# Mutations at the interface of a nanobody with a sulfur carrier protein

The target was the molybdopterin synthase sulfur carrier subunit from Araneoidea.

Target sequence: MQEDKVCVKLLFFAKAREVMGKHEMDVLFSPGPYDSKTLRHKVLNSCKDLMPIAESFILALNEEYTDNMTEFSLKDKDEIAVIPPLSGG

Starting nanobody sequence, numbered sequentially: QVQLVESGGGLVQAGGSLRLSCAASGRTFSKYVIGWFRQAPGKEREIVGAIRLSKGSTYYADSVRGRVTISRDYAQNTVYLQMNSLKPEDTAVYYCAAMPPFVPGLWYHAEMYEYWGQGTQVTVSS

Backbone model:
Amino acid sequence: MQEDKVCVKLLFFAKAREVMGKHEMDVLFSPGPYDSKTLRHKVLNSCKDLMPIAESFILALNEEYTDNMTEFSLKDKDEIAVIPPLSGG
Amino acid sequence: QVQLVESGGGLVQAGGSLRLSCAASGRTFSKYVIGWFRQAPGKEREIVGAIRLSKGSTYYADSVRGRVTISRDYAQNTVYLQMNSLKPEDTAVYYCAAMPPFVPGLWYHAEMYEYWGQGTQVTVSS
Repeated sequence: MQEDKVCVKLLFFAKAREVMGKHEMDVLFSPGPYDSKTLRHKVLNSCKDLMPIAESFILALNEEYTDNMTEFSLKDKDEIAVIPPLSGG
Repeated sequence: QVQLVESGGGLVQAGGSLRLSCAASGRTFSKYVIGWFRQAPGKEREIVGAIRLSKGSTYYADSVRGRVTISRDYAQNTVYLQMNSLKPEDTAVYYCAAMPPFVPGLWYHAEMYEYWGQGTQVTVSS
């Protein structure tokens, strides 16, 4: 019955991958609700190695940027991309 | 984890055609974006194009517009880069790379690609 958490996958790109030392990790988060700011804080609390880029990374939930969303909930197997500023291609 | 191996490079005359292959091994091939990049001597690596494997959507750099086609073969876990009307300036080492998962608007950024092949040389003579 009561599992108050969902298992989501964090994906780390570029500088975020470098500071975390890994490409991805599974984490247990409450399902929400969230907005972009509260999800960012949740990710930072779970991933302290992200602090060097804490003010500059953005998040995408299942291939949609969270800054384009007003309120959302997380589900099992959701994917959250952690995207730092990129220097160009 | 995925491993990528390019093949099909070689010497070709200007105006000719060449097809490169990117063979992937790994259990989650269909979830990736496969991008093709190239790097000429002394130049920065640049995007050629990409394909979102789950949907088949393709994306192309302006520098190759109208001259390349990216396709996929799920049965062989292979992505192809068909290049036509080749020019000497297309001479470069060509790399395939994988970005898991697709992030809209970022397909052209090499920094988003996690896995890279070893590269295959394409030389276009005049």

Every structure and outcome described here was predicted by computation, and none was measured.

## Contacts with target E79 and E63

The first trial introduced P100R into the binder's CDR3, and the mutant was predicted to bind more tightly than the starting design. The proline had only grazed target F13, whereas the arginine formed a salt bridge with target E79, and binder P104 also settled against target Y65. The new charge pair probably contributed to the gain, and this design became the current lead.

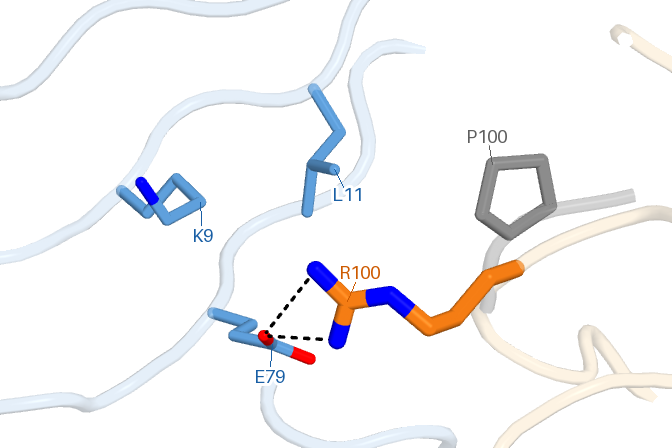
P100R is shown with the old side chain in gray, the new one in orange, and target K9, L11 and E79 in blue. Each close-up shows one of several predicted models, with close polar atoms joined by dashes; the text goes by what most predictions agree on, which may be fewer bonds.

R52N, in CDR2, was predicted to destabilize the complex and was discarded. The arginine had formed a salt bridge with target E63, but the shorter, neutral asparagine made no lasting contact. Although binder F102 gained target A81, binder P101 lost target L11 and F13, and binder V103 lost target I83, suggesting that R52 also helped to seat CDR3.

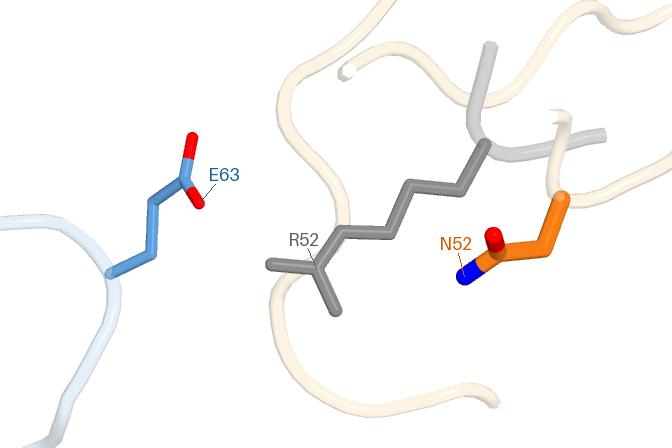
R52N is shown with target E63.

## CDR3 around the target's C-terminal tail and R17

With E111W, the nanobody was predicted to bind far more weakly, so the glutamate stayed. It had rested against target L86 and S87, hydrogen bonding to both the backbone and the side chain of the serine. The mutant could not be placed reliably on the target. A bulky indole presumably could not substitute for a carboxylate that accepted those bonds.

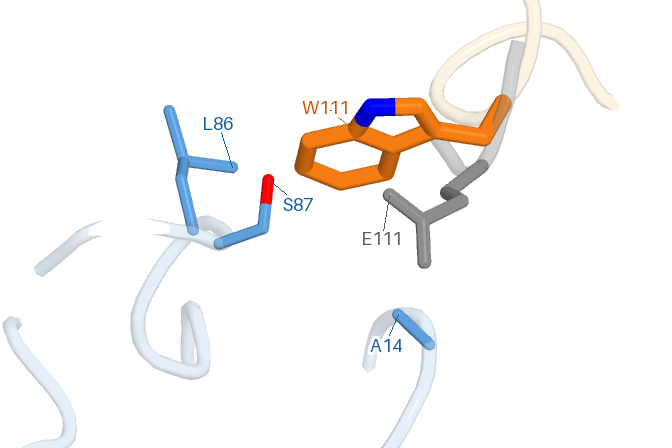
E111W is shown with target A14, L86 and S87.

The next mutation, Y113I, was predicted to destabilize the complex severely and was rejected. The tyrosine had made only glancing contact with target R17, and no dependable binding arrangement emerged for the isoleucine. The contacts did not explain so large an effect, although the ring may have supported the shape of CDR3.

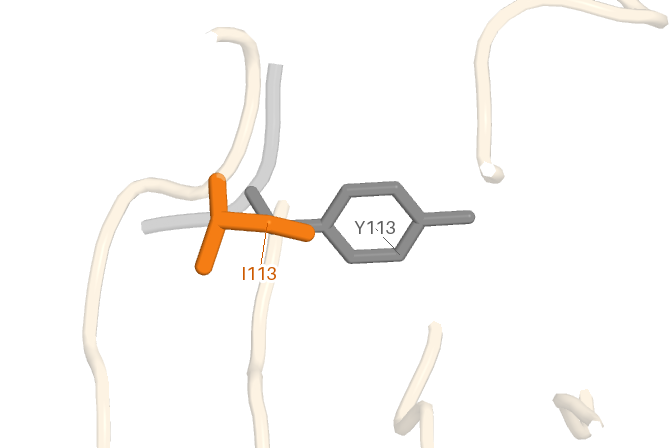
Y113I is shown, with no target residue near enough to draw.

L106F was predicted to bind more weakly than the current lead and was dropped. The phenylalanine preserved the leucine's contacts with target I83 and L86 and added target I58 and Y65, but binder E111 no longer lay snugly against target S87. The larger ring may have disturbed the fit along the tail while touching more of the target.

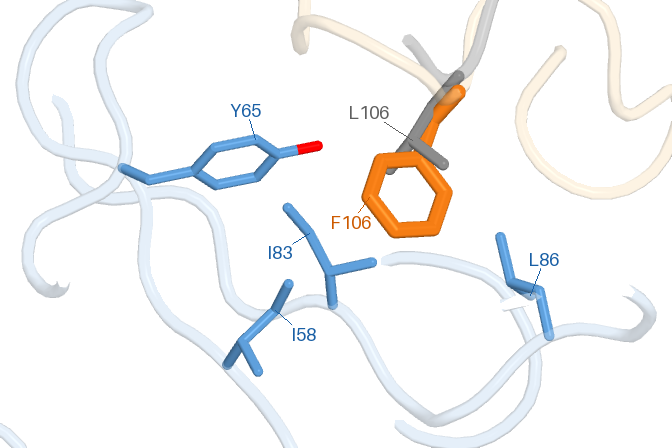
L106F is shown among target I58, Y65, I83 and L86.

E114D, near the end of CDR3, left predicted binding essentially unchanged. Like the glutamate, the aspartate touched and hydrogen bonded to target H23, and it added close contact and a salt bridge with target R17, a helix residue. These additions brought no evident net benefit, and the current lead kept E114.

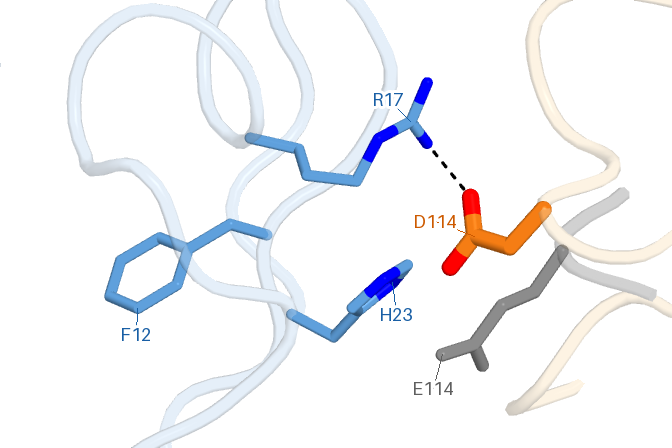
E114D is shown with target F12, R17 and H23.

## The target's strands and neighbouring acidic residues

P101F, in CDR3, was predicted neither to stabilize nor to destabilize the complex appreciably, and it was not adopted. The proline had lain across target L11, F13 and A81, and the phenylalanine extended this footprint to target N62, E63 and E79. Binder K31 replaced R100 as the salt-bridge partner of target E79, while binder E114 paired with target R17. The gains and losses apparently balanced.

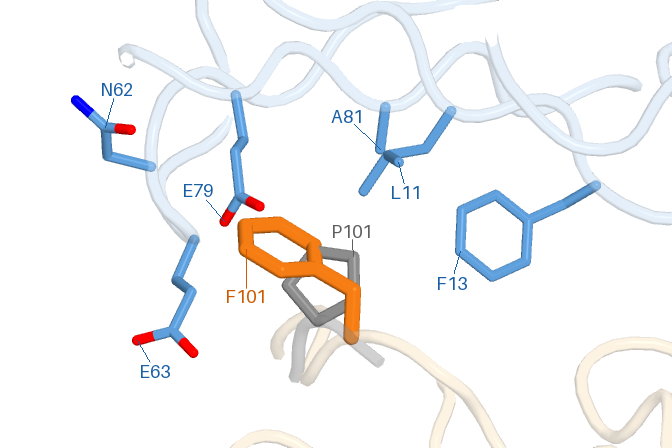
P101F is shown with target L11, F13, N62, E63, E79 and A81.

The R100V mutant was predicted to bind more weakly, and the arginine was retained. Valine gave up the salt bridge with target E79 and merely brushed target F13. Binder K31 took over that bridge, and binder V103 replaced P101 against target F13. As both proline and valine fared worse than arginine, the position seemed to prefer a long, positively charged side chain.

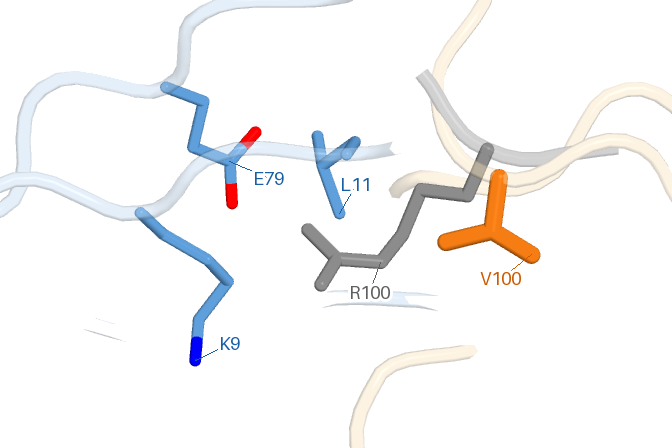
R100V is shown with target K9, L11 and E79.

In CDR2, R52F was predicted to destabilize the complex greatly and was set aside. It removed the charge that had paired with target E63, and the mutant's position on the target was too uncertain to interpret. A nonpolar ring was probably a poor partner for that carboxylate.

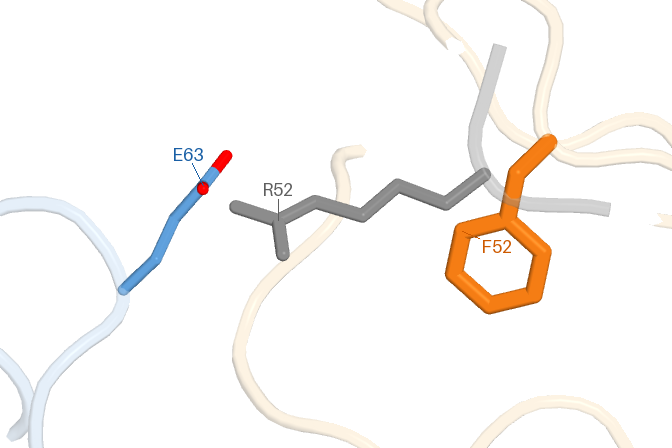
R52F is shown with target E63.

P101V was predicted to stabilize the complex, and it joined P100R in the current lead. The valine kept the proline's contacts with target L11 and F13 and exchanged target A81 for E63. Binder K31, in CDR1, took over from R100 in the salt bridge with target E79, and binder E114 paired with target R17. Because the same shifts had accompanied P101F without benefit, the advantage may have come from the fit of a compact, branched side chain against the strands.

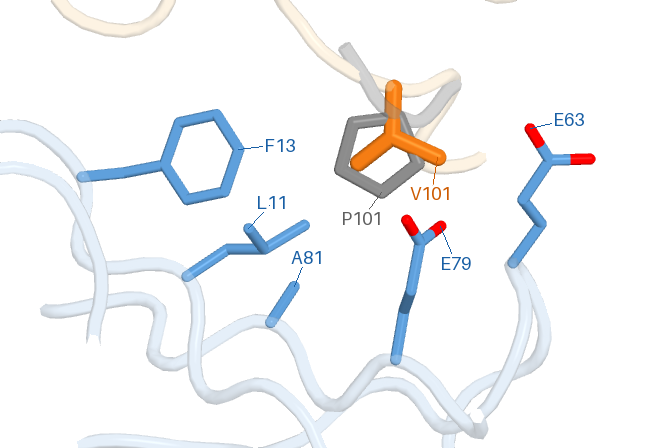
P101V is shown with target L11, F13, E63, E79 and A81.

With R52H, the binder was predicted to bind far more weakly, and R52 stayed. The histidine touched and hydrogen bonded to target E63 in place of the arginine's salt bridge, while binder K55 and R100 paired with target E63 and E79, respectively. However, binder V101 lost contact with target E63, binder F102 lost its backbone hydrogen bond to that residue, and binder V103 left target I83. Arginine's reach and charge together seemed to keep this region organized.

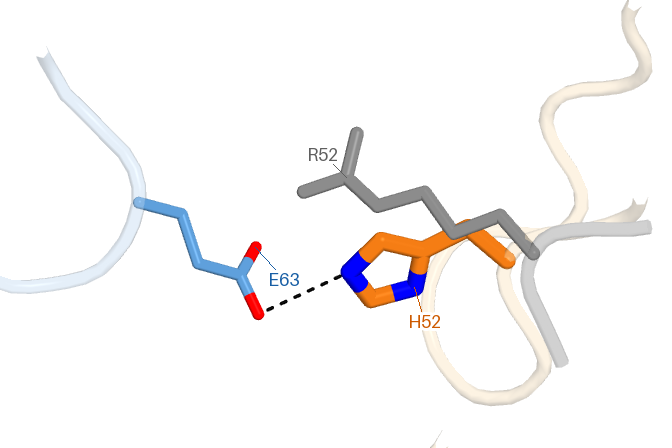
R52H is shown with target E63.

M99Q, at the start of CDR3, was predicted to destabilize the complex sharply and was rejected. The methionine had scarcely reached target F13, and the glutamine had no persistent partner on the target. Binder R100 gained a hydrogen bond to the backbone of target H23, but binder V101, V103 and P104 lost their close fit against target L11, I83 and Y65, respectively. The methionine may therefore have braced the loop from within.

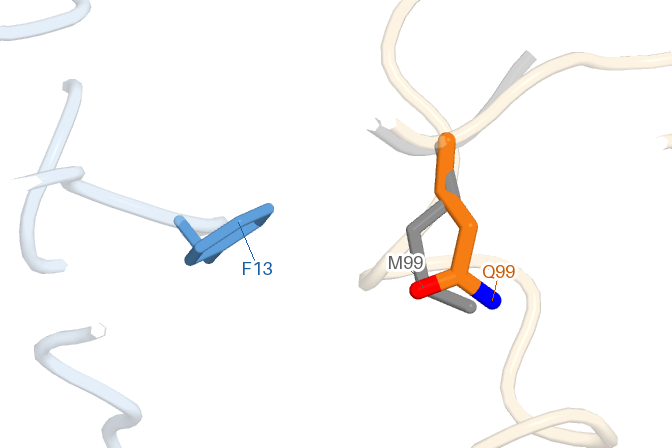
M99Q is shown with target F13.

## The surface around target F13, R17 and H23

E114D, now tried in a design carrying V101, was predicted to bind more tightly and became the current lead. The aspartate retained the salt bridge with target R17 and the contact with target H23, though not the hydrogen bond to the latter. Binder R100 gave up a salt bridge it had by then formed with target E24, hydrogen bonded to the backbone of target F12 and lay against target F13, despite approaching the like charge of target R17. The shorter acid may have allowed this rearrangement. Its earlier neutral result indicated that the effect depended on the surrounding sequence.

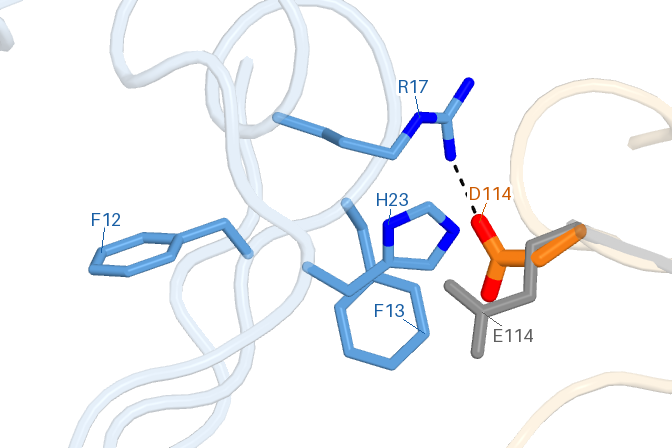
E114D is shown with target F12, F13, R17 and H23.

M112F, also in CDR3, was predicted to destabilize the complex and was not kept. The phenylalanine maintained the methionine's contacts with target F13, I83 and L86 and added target A14, but binder E111 lost its close fit against target S87. The same loss had followed L106F, suggesting that rigid rings suited this hydrophobic patch less well than flexible aliphatic chains.

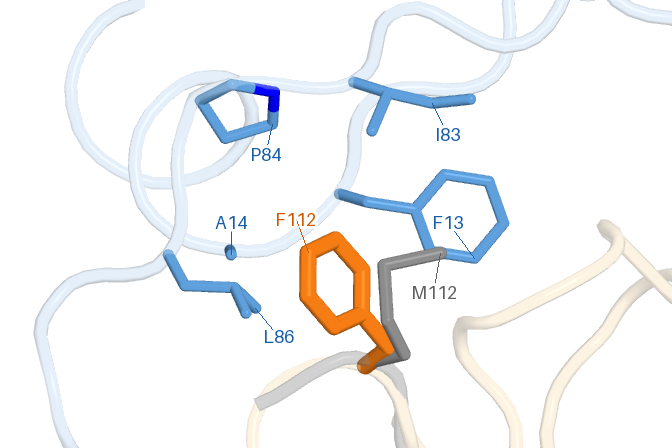
M112F is shown with target F13, A14, I83, P84 and L86.

## The middle of CDR3 and the target's terminal glycines

G105D made little difference to the predicted stability of the complex, and the glycine remained. Neither residue engaged the target consistently, and the only loss was the close contact of binder K31 with target E79. The loop apparently had room for an acidic side chain here but offered it no target partner.

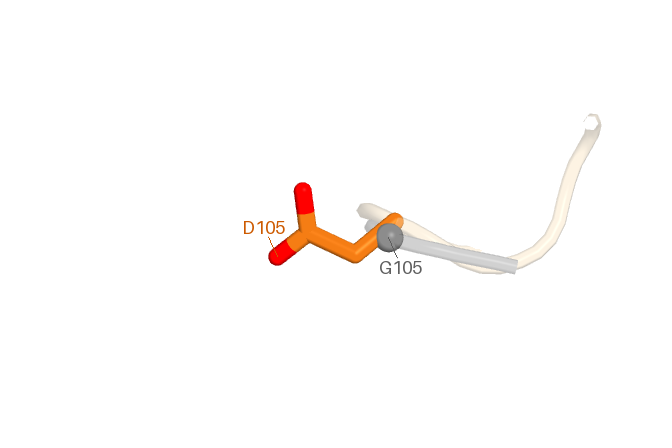
G105D is shown, with no target residue close enough to appear.

The H109Q mutant was predicted to bind about as tightly as the current lead and was not carried forward. The histidine had touched target L86 and G88, whereas the glutamine touched only L86. The glycine contact thus appeared to contribute little.

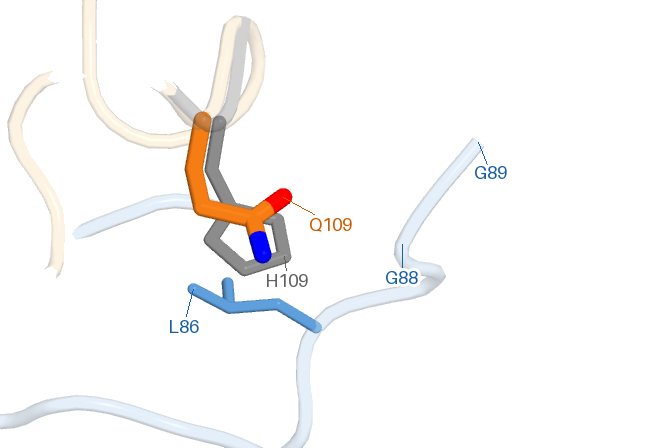
H109Q is shown with target L86, G88 and G89.

H109I left the predicted binding strength much as it was, so the histidine stayed. The isoleucine held on to target L86 but not G88, whose backbone instead formed a hydrogen bond with binder E111. A hydrophobic side chain offered no apparent advantage, even beside a leucine.

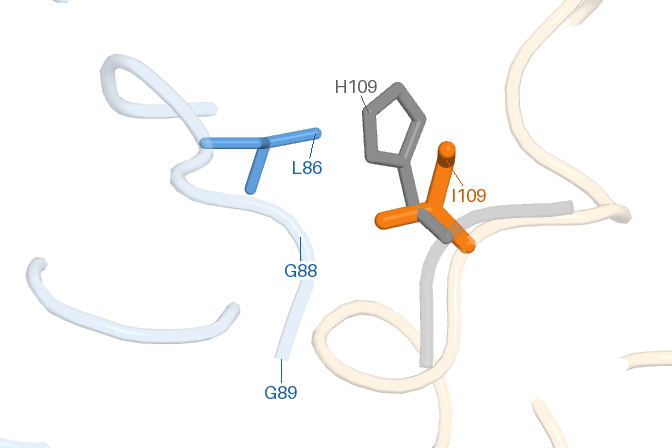
H109I is shown with target L86, G88 and G89.

H109N had no appreciable predicted effect on the complex and was not adopted. The smaller asparagine also kept target L86 and lost target G88. Since every residue tried here reached that leucine, the precise chemistry of the side chain seemed unimportant.

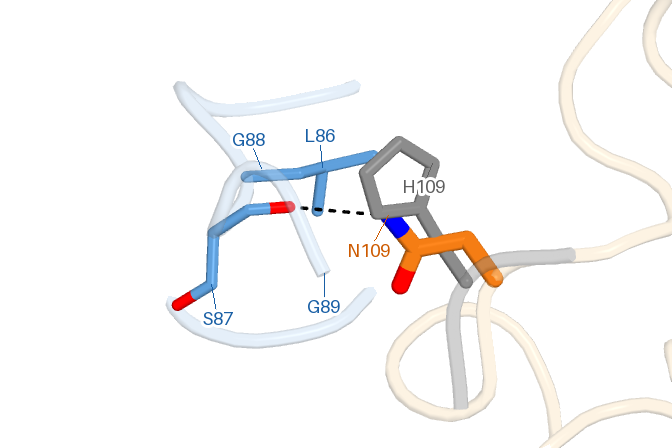
H109N is shown with target L86, S87, G88 and G89.

## The interface as a whole

The best design combined P100R, P101V and E114D. It was predicted to bind far more tightly than the starting nanobody, and its interface was modelled with confidence.

Final sequence: QVQLVESGGGLVQAGGSLRLSCAASGRTFSKYVIGWFRQAPGKEREIVGAIRLSKGSTYYADSVRGRVTISRDYAQNTVYLQMNSLKPEDTAVYYCAAMRVFVPGLWYHAEMYDYWGQGTQVTVSS

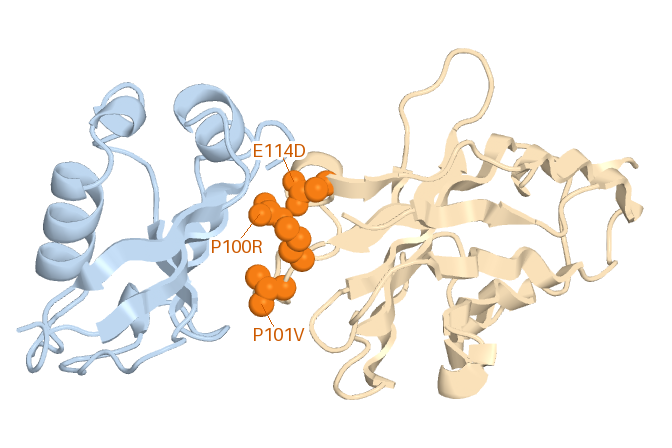
The final complex is shown with the target in pale blue, the binder in pale orange and the side chains that differ from the start as orange spheres.

The predictions favored a hydrophobic centre bordered by charged and polar contacts. A compact valine at binder position 101 suited target L11 and F13, while binder V103, P104, L106 and M112 together covered target F13, Y65, I83 and L86. Around them, binder R52 paired with target E63, binder K31 with target E79, and binder D114 with target R17, while binder E111 hydrogen bonded to target S87. Arginine was preferred at binder position 100, where it ultimately bonded to the backbone of target F12 and H23.

The predictions argued against replacing binder R52, putting a bulky ring in place of E111, or enlarging L106 or M112 to phenylalanine. They also favored preserving binder M99 and Y113, despite their marginal contact with the target. Binder positions 105 and 109 tolerated the substitutions tried, but gained nothing from them.